Student: The target is a RelE family toxin from a type II toxin-antitoxin system of Ferroplasma acidiphilum: MTFEIVLTNEAENFIKKCDKDIRNRILKSIRRLEDDPEIEKPLTSILTGLWSLRIVDYRAIYQIKNNKLTVVVIKIGHRKNVY

The starting binder is a nanobody: EVQLLESGGGLVQAGDSLRLSCAASGRTSLIYNVGWFRQAPGKEREFVAAIILLLDKTYYADSVKGRFTISRDNAKNTVYLQMNSLKPEDTAIYYCAADRDDYDDPPPSESAYTYWGQGTQVTVSS

Folding the sequences together gives this model.
């Protein structure tokens, strides 16, 4: 089962500003969510419905919309300040 | 599955313009590297132009610089190739290609592109 990936403007803008190698790594990591959106564990109860994908020193915060087969990547940032 | 469909080809006179369209359907998310290639009779398929959609960066083969312009529509599912000042040497089947697996600067190599359209014929008579 394959999920569509949707990036918010905030997430896309972060990727645009990255160096080429980091941008490429982030996009390749996000691609994995198409086939396995539950590859990570969900965030704890305070952030119910949100997930965090680990990308070296970065994190992507996302939602899984199973009824639409869609993953919405809400925000991307460095692991120290993304939450 | 990504499906690409080219349109806009035809028979024109030297000096004319044409605009080719490449419409993408299916799973189009994260497809940011789109290119145009062409193949003349008896020749190998050659790079024409590419765009990195996320960055709005464009690249052109030397033989078409200044005459051809690659662009996209605001709805994001169609990429265009505007071909001005056409020459008989531009006669070819034009193919749209896209990639999902590599987000580096677009290489001119066919092997960098995963998805291909069926092509549209452009014929430029003298």
């Amino acid at each position: 089962m394959t999920f569509e990936i949707v990036l918010t403007n905030e997430a896309e803008n972060f990727i645009k500003k990255c160096d080429k190698d980091i941008r490429n790594r982030i996009l390749k990591s996000i691609r994995r969510l198409e086939d396995d959106p539950e590859i990570e564990k969900p965030l704890t109860s305070i952030l119910t419905g949100l997930w965090s994908l680990r990308i070296v020193d970065y994190r992507a915060i996302y939602q899984i919309k199973n009824n639409k087969l869609t993953v919405v990547v809400i925000k991307i940032g460095h692991r120290k300040n993304v939450y | 599955e990504v499906q690409l469909l080219e349109s806009g080809g035809g028979l024109v006179q030297a000096g004319d313009s044409l605009r080719l369209s490449c419409a993408a359907s299916g799973r189009t998310s994260l497809i940011y590297n789109v290119g145009w290639f062409r193949q003349a009779p008896g020749k190998e398929r050659e790079f024409v132009a590419a765009i990195i959609l996320l960055l709005d960066k464009t690249y052109y083969a030397d033989s078409v610089k200044g005459r051809f312009t690659i662009s996209r529509d605001n709805a994001k599912n169609t990429v265009y190739l505007q071909m001005n000042s056409l020459k008989p040497e531009d006669t070819a089947i034009y193919y749209c290609a896209a990639d999902r697996d590599d987000y580096d600067d677009p290489p001119p190599s066919e092997s960098a592109y995963t998805y291909w359209g069926q092509g549209t014929q452009v014929t430029v008579s003298s």

Where do they meet?

Tutor: Mainly on the target's helices, between Glu12 and Glu34, and on the strand carrying Ile5 and Leu7. The binder's CDR1 loop lies against that strand and target Leu27 and Arg31, CDR2 sits by target Ile15 and Lys16, and CDR3 reaches target Arg31 and Glu34. Numbering is sequential along each chain, with no antibody scheme. All structures and binding effects here are computed, not measured.

Student: What happens with binder Leu30 to Phe, Tyr32 to Gly and Leu55 to Ile?

Tutor: Predicted affinity falls relative to the parent, meaning the best design so far. There, Leu30 nestles against target Ile5, Leu7 and Arg31, Tyr32 against target Leu27, and Leu55 against target Lys16 and Arg23. The variant cannot be placed reliably, so its contacts are unknown and the parent stays.

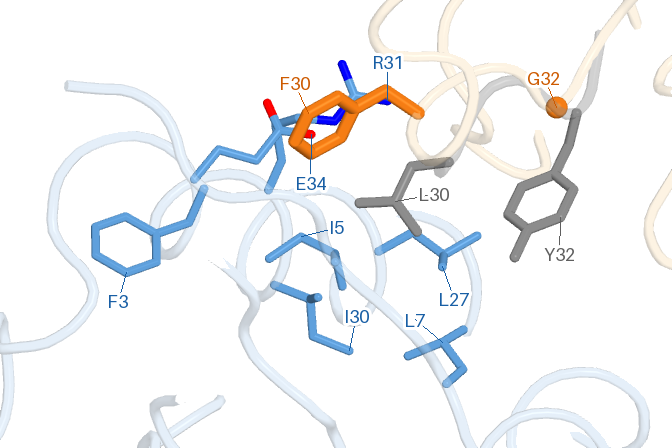
Leu30 to Phe and Tyr32 to Gly on the parent's pose, with old side chains gray, new ones orange and target residues, including Ile5, Leu27 and Arg31, blue. Throughout, dashed lines are the polar contacts of just the one model drawn; the text counts only contacts that most of the models share.

Student: And Ile31 to Met, Asn33 to Leu and Leu54 to Ile?

Tutor: This comes out ahead in the prediction and becomes the parent. Ile54 keeps target Glu12 and Ile15 but leaves Lys16, while binder Leu30 gains target Ile30. Positions 31 and 33 make no lasting contact before or after. This round cannot divide the credit.

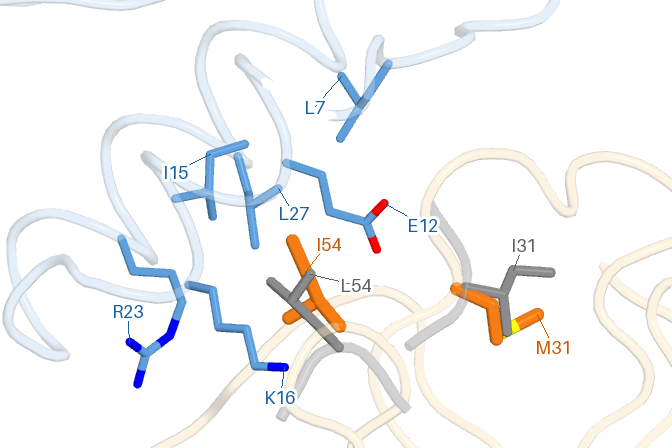
Leu54 to Ile and Ile31 to Met, with target Glu12, Ile15 and Lys16.

Student: What about Arg100 to Asn, Asp101 to Asn and Tyr103 to Val?

Tutor: The modelled interaction gets weaker. The parent's Arg100 and Asp101 form salt bridges with target Glu34 and Arg31 respectively, while Tyr103 grazes target Lys20. Losing those charges may matter, but the variant's position is uncertain.

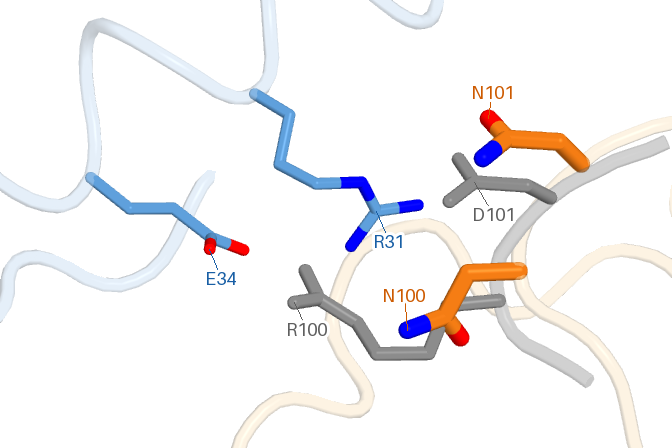
Arg100 to Asn and Asp101 to Asn, with target Arg31 and Glu34.

Student: Leu30 to Tyr with Leu55 to Trp?

Tutor: Predicted affinity falls sharply. Leu30 occupies a greasy patch formed by target Ile5, Leu7 and Ile30, and Leu55 lies along target Lys16 and Arg23. Large rings may not fit, though there is no dependable structure to confirm it.

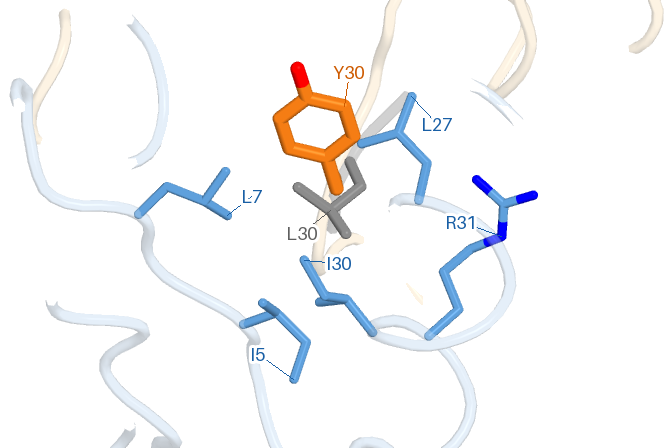
Leu30 to Tyr, with target Ile5, Leu7 and Ile30.

Student: Leu30 to Tyr again, with Tyr32 to Asp and Ile54 to Leu?

Tutor: It comes out far behind in the prediction, with no clear placement. Besides altering that patch and the contact with target Ile15, it puts a charge where Tyr32 meets target Leu27, plausibly a poor match for a nonpolar surface.

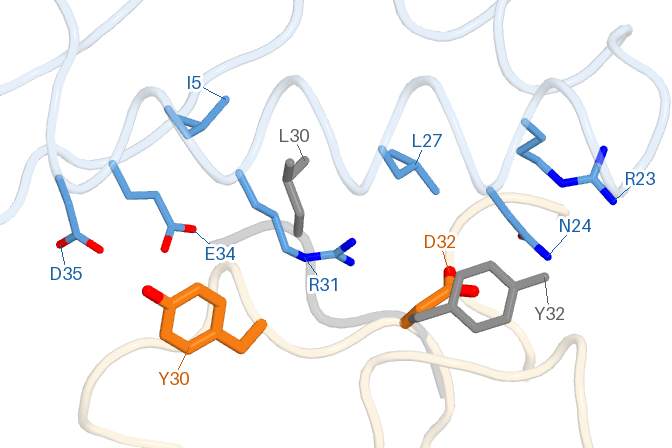
Leu30 to Tyr and Tyr32 to Asp on the parent's pose, with target Ile5, Leu27 and Arg31.

Student: How do Arg27 to Lys, Ser29 to Pro and Leu30 to Ile fare?

Tutor: The modelled interaction gets much weaker, and the arrangement is unresolved. In the parent, Arg27 pairs with target Glu34 and Asp35, Ser29 hydrogen-bonds to the backbone of target Ile5, and Leu30 fills its patch. Proline lacks serine's hydroxyl and restricts the loop, which may contribute.

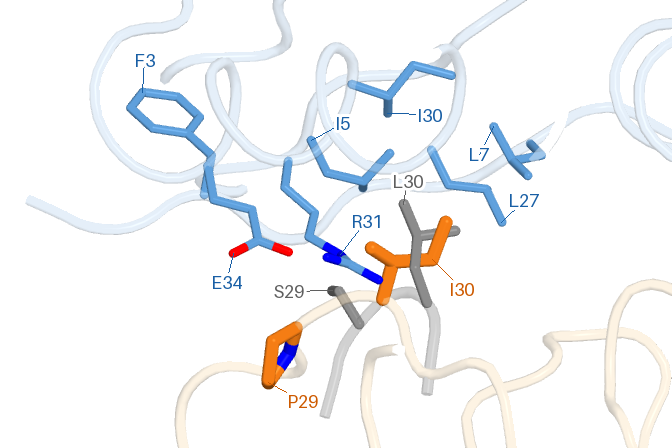
Leu30 to Ile and Ser29 to Pro, with target Ile5, Leu7 and Arg31.

Student: Leu30 to Trp and Arg100 to Tyr?

Tutor: Predicted affinity falls. The variant adds bulk at the greasy patch and removes the charge that pairs with target Glu34, but its contacts cannot be trusted. Every replacement of Leu30 so far has lost, always alongside other substitutions.

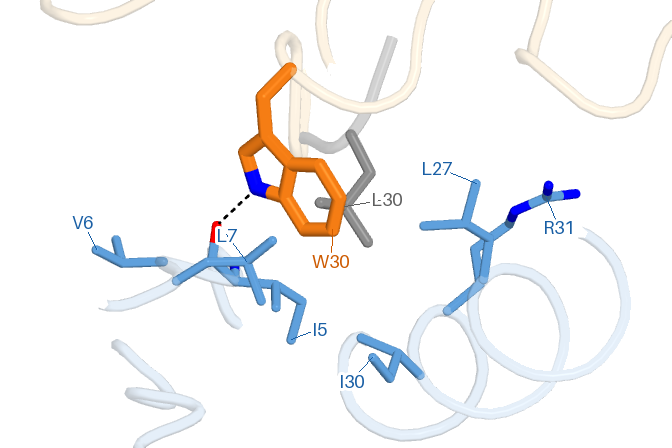
Leu30 to Trp, with target Ile5, Leu7 and Ile30.

Student: Asp101 to Glu and Tyr103 to Ile?

Tutor: Predicted affinity rises, and both carry forward. The salt bridge from position 101 to target Arg31 fades to a light touch, and Ile103 loses tyrosine's faint contact with target Lys20. These contacts do not explain the gain.

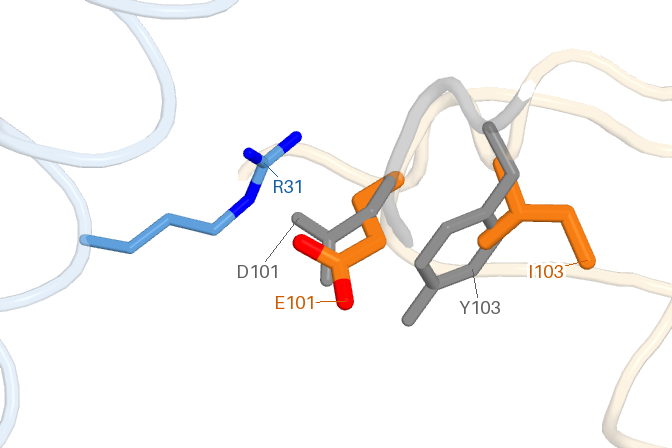
Asp101 to Glu and Tyr103 to Ile, with target Arg31.

Student: What of Arg27 to Leu, Asp105 to Glu and Pro107 to Ser?

Tutor: The prediction puts it far behind, without a settled pose. Leucine cannot keep Arg27's salt bridges to target Glu34 and Asp35. The other two positions have no steady contacts in the parent, but might shape CDR3.

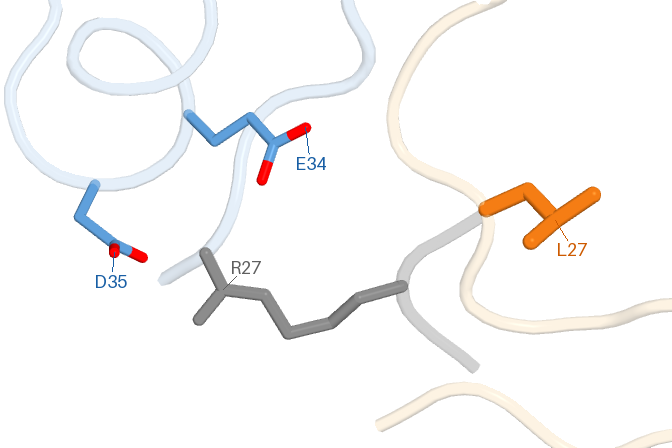
Arg27 to Leu on the parent's pose, with target Glu34 and Asp35.

Student: And Ile54 to Leu alone?

Tutor: The modelled interaction gets weaker. Leucine keeps target Glu12 and Ile15 and adds Lys16, so touching more residues need not help. Isoleucine branches nearer the backbone, and that shape presumably suits this helix surface better.

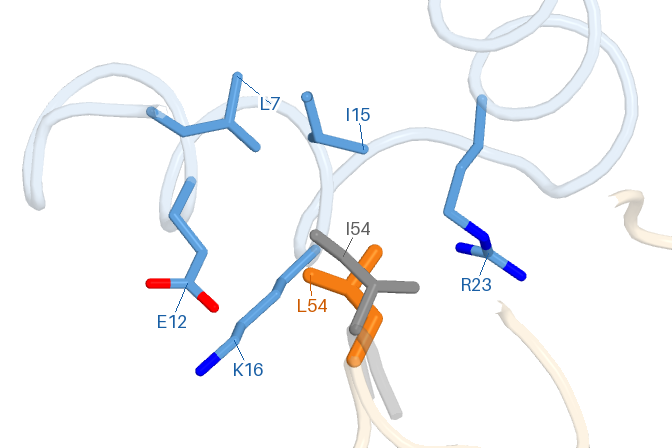
Ile54 to Leu, with target Glu12, Ile15 and Lys16.

Student: Arg27 to Leu, Ser29 to Phe and Leu53 to Pro?

Tutor: Predicted affinity rises, giving a new parent with a shifted pose. Binder Leu27 only brushes target Glu34, the old salt bridges are gone, and neither Phe29 nor Pro53 holds a contact. Binder Thr28 takes over Ser29's hydrogen bond and packing with target Ile5, and adds a backbone hydrogen bond to target Glu34. Binder Leu30 loses target Ile5 and Ile30 and its hydrogen bond to Arg31. Arg27 is thus dispensable in this combination.

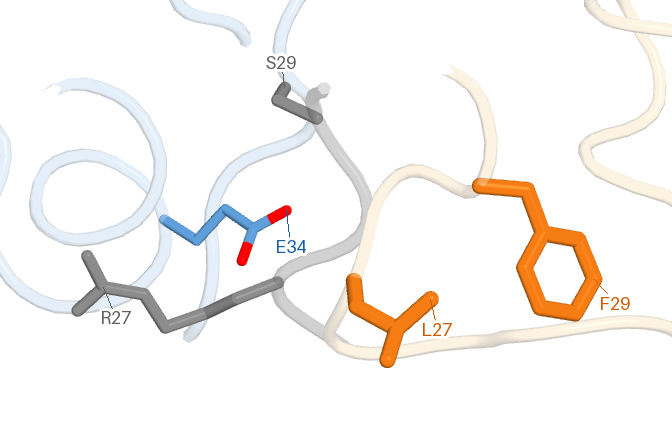
Ser29 to Phe and Arg27 to Leu, with target Glu34 and the old binder laid onto the new pose.

Student: Gly26 to Ser, Thr28 to Asn and Glu101 to Asp?

Tutor: Predicted affinity falls steeply. Asn28 keeps the hydrogen bond to target Ile5 but loses the packing there and the bond to target Glu34, which also loses packing from binder Met31 and Tyr32. Ser26 skims target Thr2 through Glu4. Gains such as Asp101's backbone bond to target Arg31 apparently do not compensate.

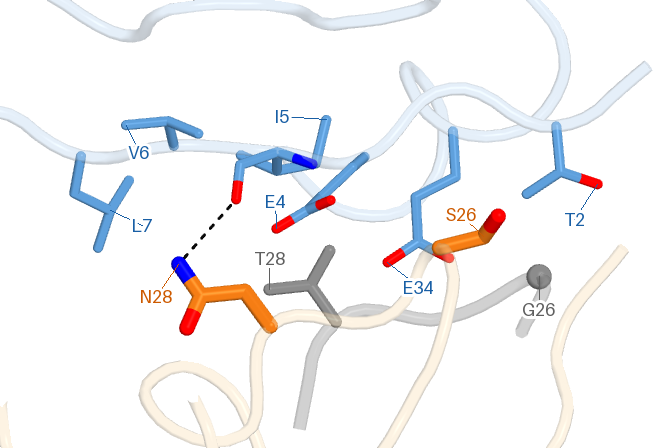
Thr28 to Asn and Gly26 to Ser, with target Thr2, Ile5 and Glu34.

Student: What does Gly26 to Ser do by itself?

Tutor: It comes out behind in the prediction. Serine presses against target Thr2, which glycine hardly reaches, while binder Thr28 loses its packing with target Ile5. The added side chain may nudge the loop out of place.

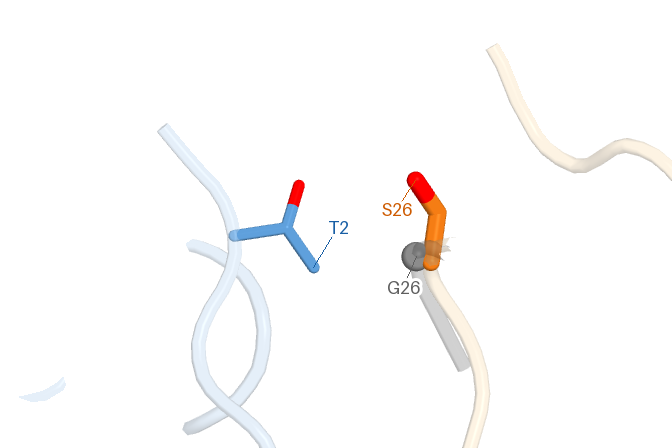
Gly26 to Ser, with target Thr2.

Student: Binder Leu27 to Glu and Thr28 to Ile?

Tutor: The modelled interaction becomes far weaker, with no credible pose. Isoleucine lacks the hydroxyl that bonds to target Ile5's backbone, and glutamate may be repelled by target Glu34, which the leucine brushes.

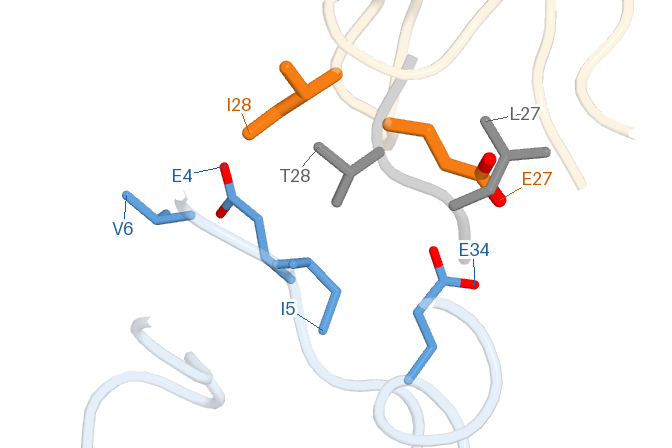
Thr28 to Ile and Leu27 to Glu, with target Ile5 and Glu34.

Student: Thr28 to Val and Tyr32 to Trp?

Tutor: Predicted affinity falls a long way, and the new contacts are unclear. Valine copies threonine's shape without the hydroxyl for target Ile5. The parent's Tyr32 now rests against target Arg31 and Glu34 and hydrogen-bonds to the latter, which tryptophan may not reproduce. Either could be responsible.

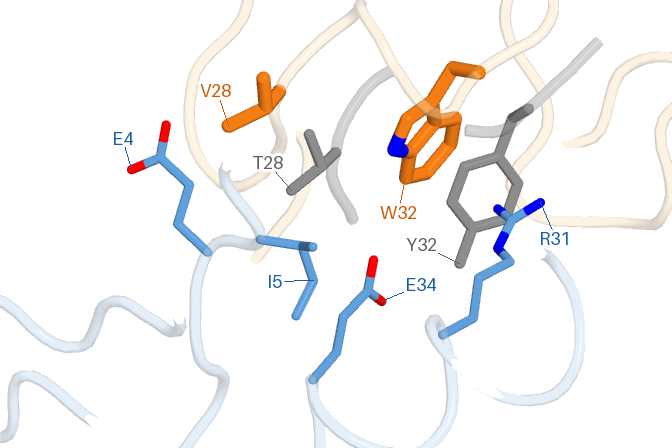
Thr28 to Val and Tyr32 to Trp, with target Ile5, Arg31 and Glu34.

Student: Tyr32 to Gly, Leu55 to Tyr and Asp102 to Leu?

Tutor: This lands far behind in the prediction and cannot be positioned with confidence. It removes Tyr32's ring, enlarges the residue against target Lys16 and Arg23, and gives up Asp102's hydrogen bond to target Asn24.

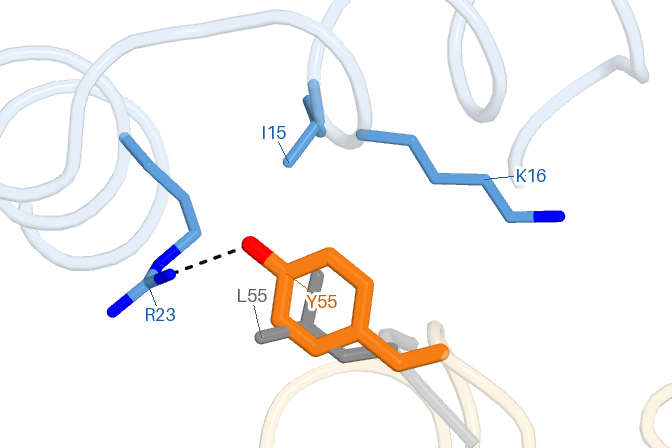
Leu55 to Tyr, with target Ile15, Lys16 and Arg23.

Student: And Asp99 to Ser?

Tutor: The modelled interaction gets stronger, so Ser99 joins the parent. Aspartate has no steady contact, serine just reaches target Arg31, and binder Asp102 loses its hydrogen bond to target Asn24. The gain belongs to this substitution, but the contacts leave it unexplained.

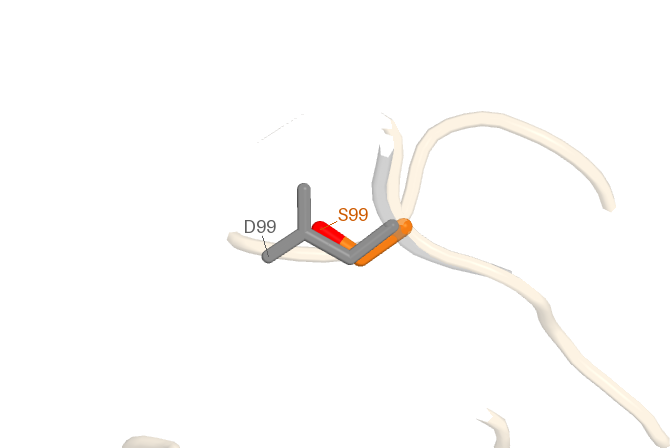
Asp99 to Ser, with no target residue near enough to draw.

Student: Leu55 to Ile, Asp102 to Gly and Asp104 to Glu?

Tutor: Predicted affinity falls heavily. Ile55 keeps target Arg23 but loses Lys16. Glu104 retains target Lys20 and the salt bridge to Arg23, yet both it and binder Ile103 lose hydrogen bonds to target Asn24, where Gly102 trades packing for a backbone bond. Side-chain shape and reach seem to matter even with charge preserved at 104.

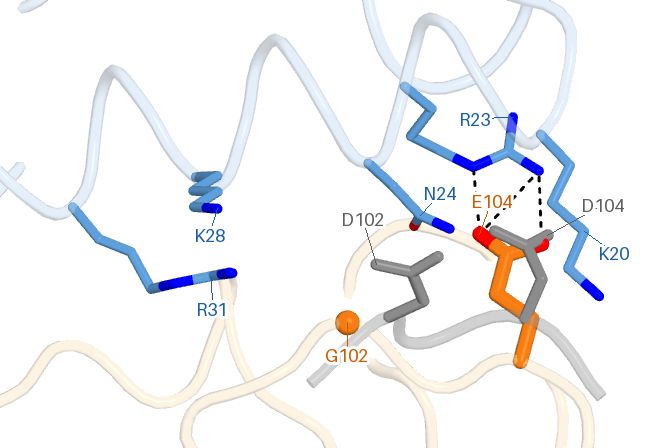
Asp104 to Glu and Asp102 to Gly, with target Lys20, Arg23 and Asn24.

Student: Binder Leu27 to Tyr, Tyr32 to Leu and Asp105 to Tyr?

Tutor: The modelled interaction is much weaker, with no reliable geometry. Binder Leu27 has little contact to lose, but Tyr32's hydrogen bond to target Glu34 and Asp105's salt bridge to target Lys20 are plausible costs.

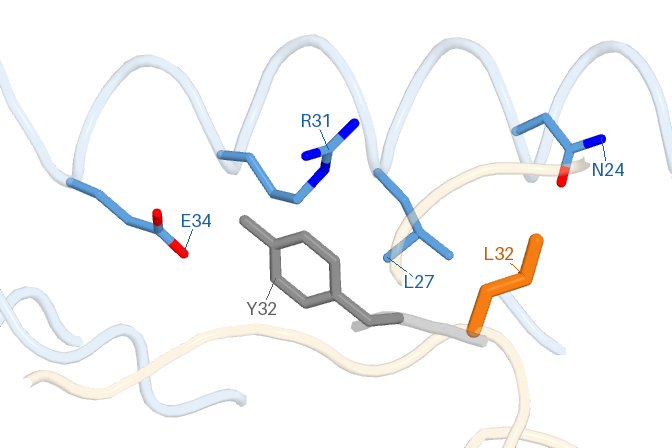
Tyr32 to Leu, with target Arg31 and Glu34.

Student: Which design is best overall?

Tutor: The parent that gains Ser99, with predicted affinity far above the start. It also carries Leu27, Phe29, Met31, Leu33, Pro53, Ile54, Glu101 and Ile103: EVQLLESGGGLVQAGDSLRLSCAASGLTFLMYLVGWFRQAPGKEREFVAAIIPILDKTYYADSVKGRFTISRDNAKNTVYLQMNSLKPEDTAIYYCAASREDIDDPPPSESAYTYWGQGTQVTVSS

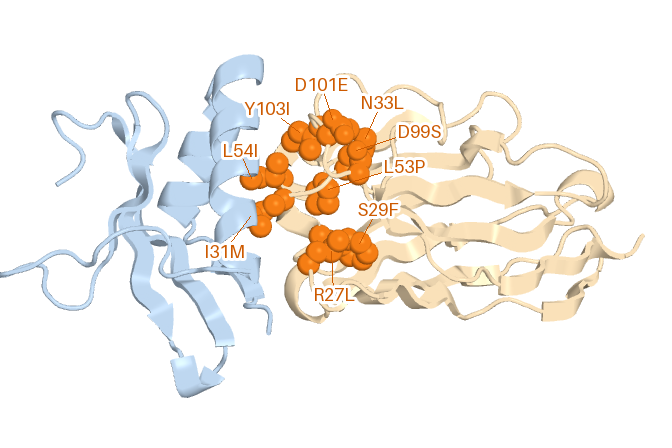
The final complex, with the target pale blue, the binder pale orange and side chains that differ from the start as orange spheres.

Student: So what does this target want from a binder?

Tutor: In CDR1, the predictions favor threonine at 28, offering both a hydroxyl and packing to target Ile5. Nonpolar Leu30 covers target Leu7, flexible Met31 spreads over target Ile5, Leu27 and Ile30, and Tyr32 supplies a ring and hydroxyl for target Arg31 and Glu34. In CDR2 they favor medium aliphatic side chains: Ile54 against target Glu12 and Ile15, and Leu55 along target Lys16 and Arg23. In CDR3, acidic Asp104 and Asp105 pair with target Arg23 and Lys20, while Asp102 and Ile103 meet target Asn24 and Arg100's backbone bonds to target Arg31.

Single substitutions argue against serine at binder position 26, leucine at 54 and aspartate at 99. More tentatively, since the evidence comes from combinations, the predictions disfavor aromatic bulk at 30 or 55, replacing Thr28 or Tyr32, and disturbing the aspartates at 102, 104 and 105.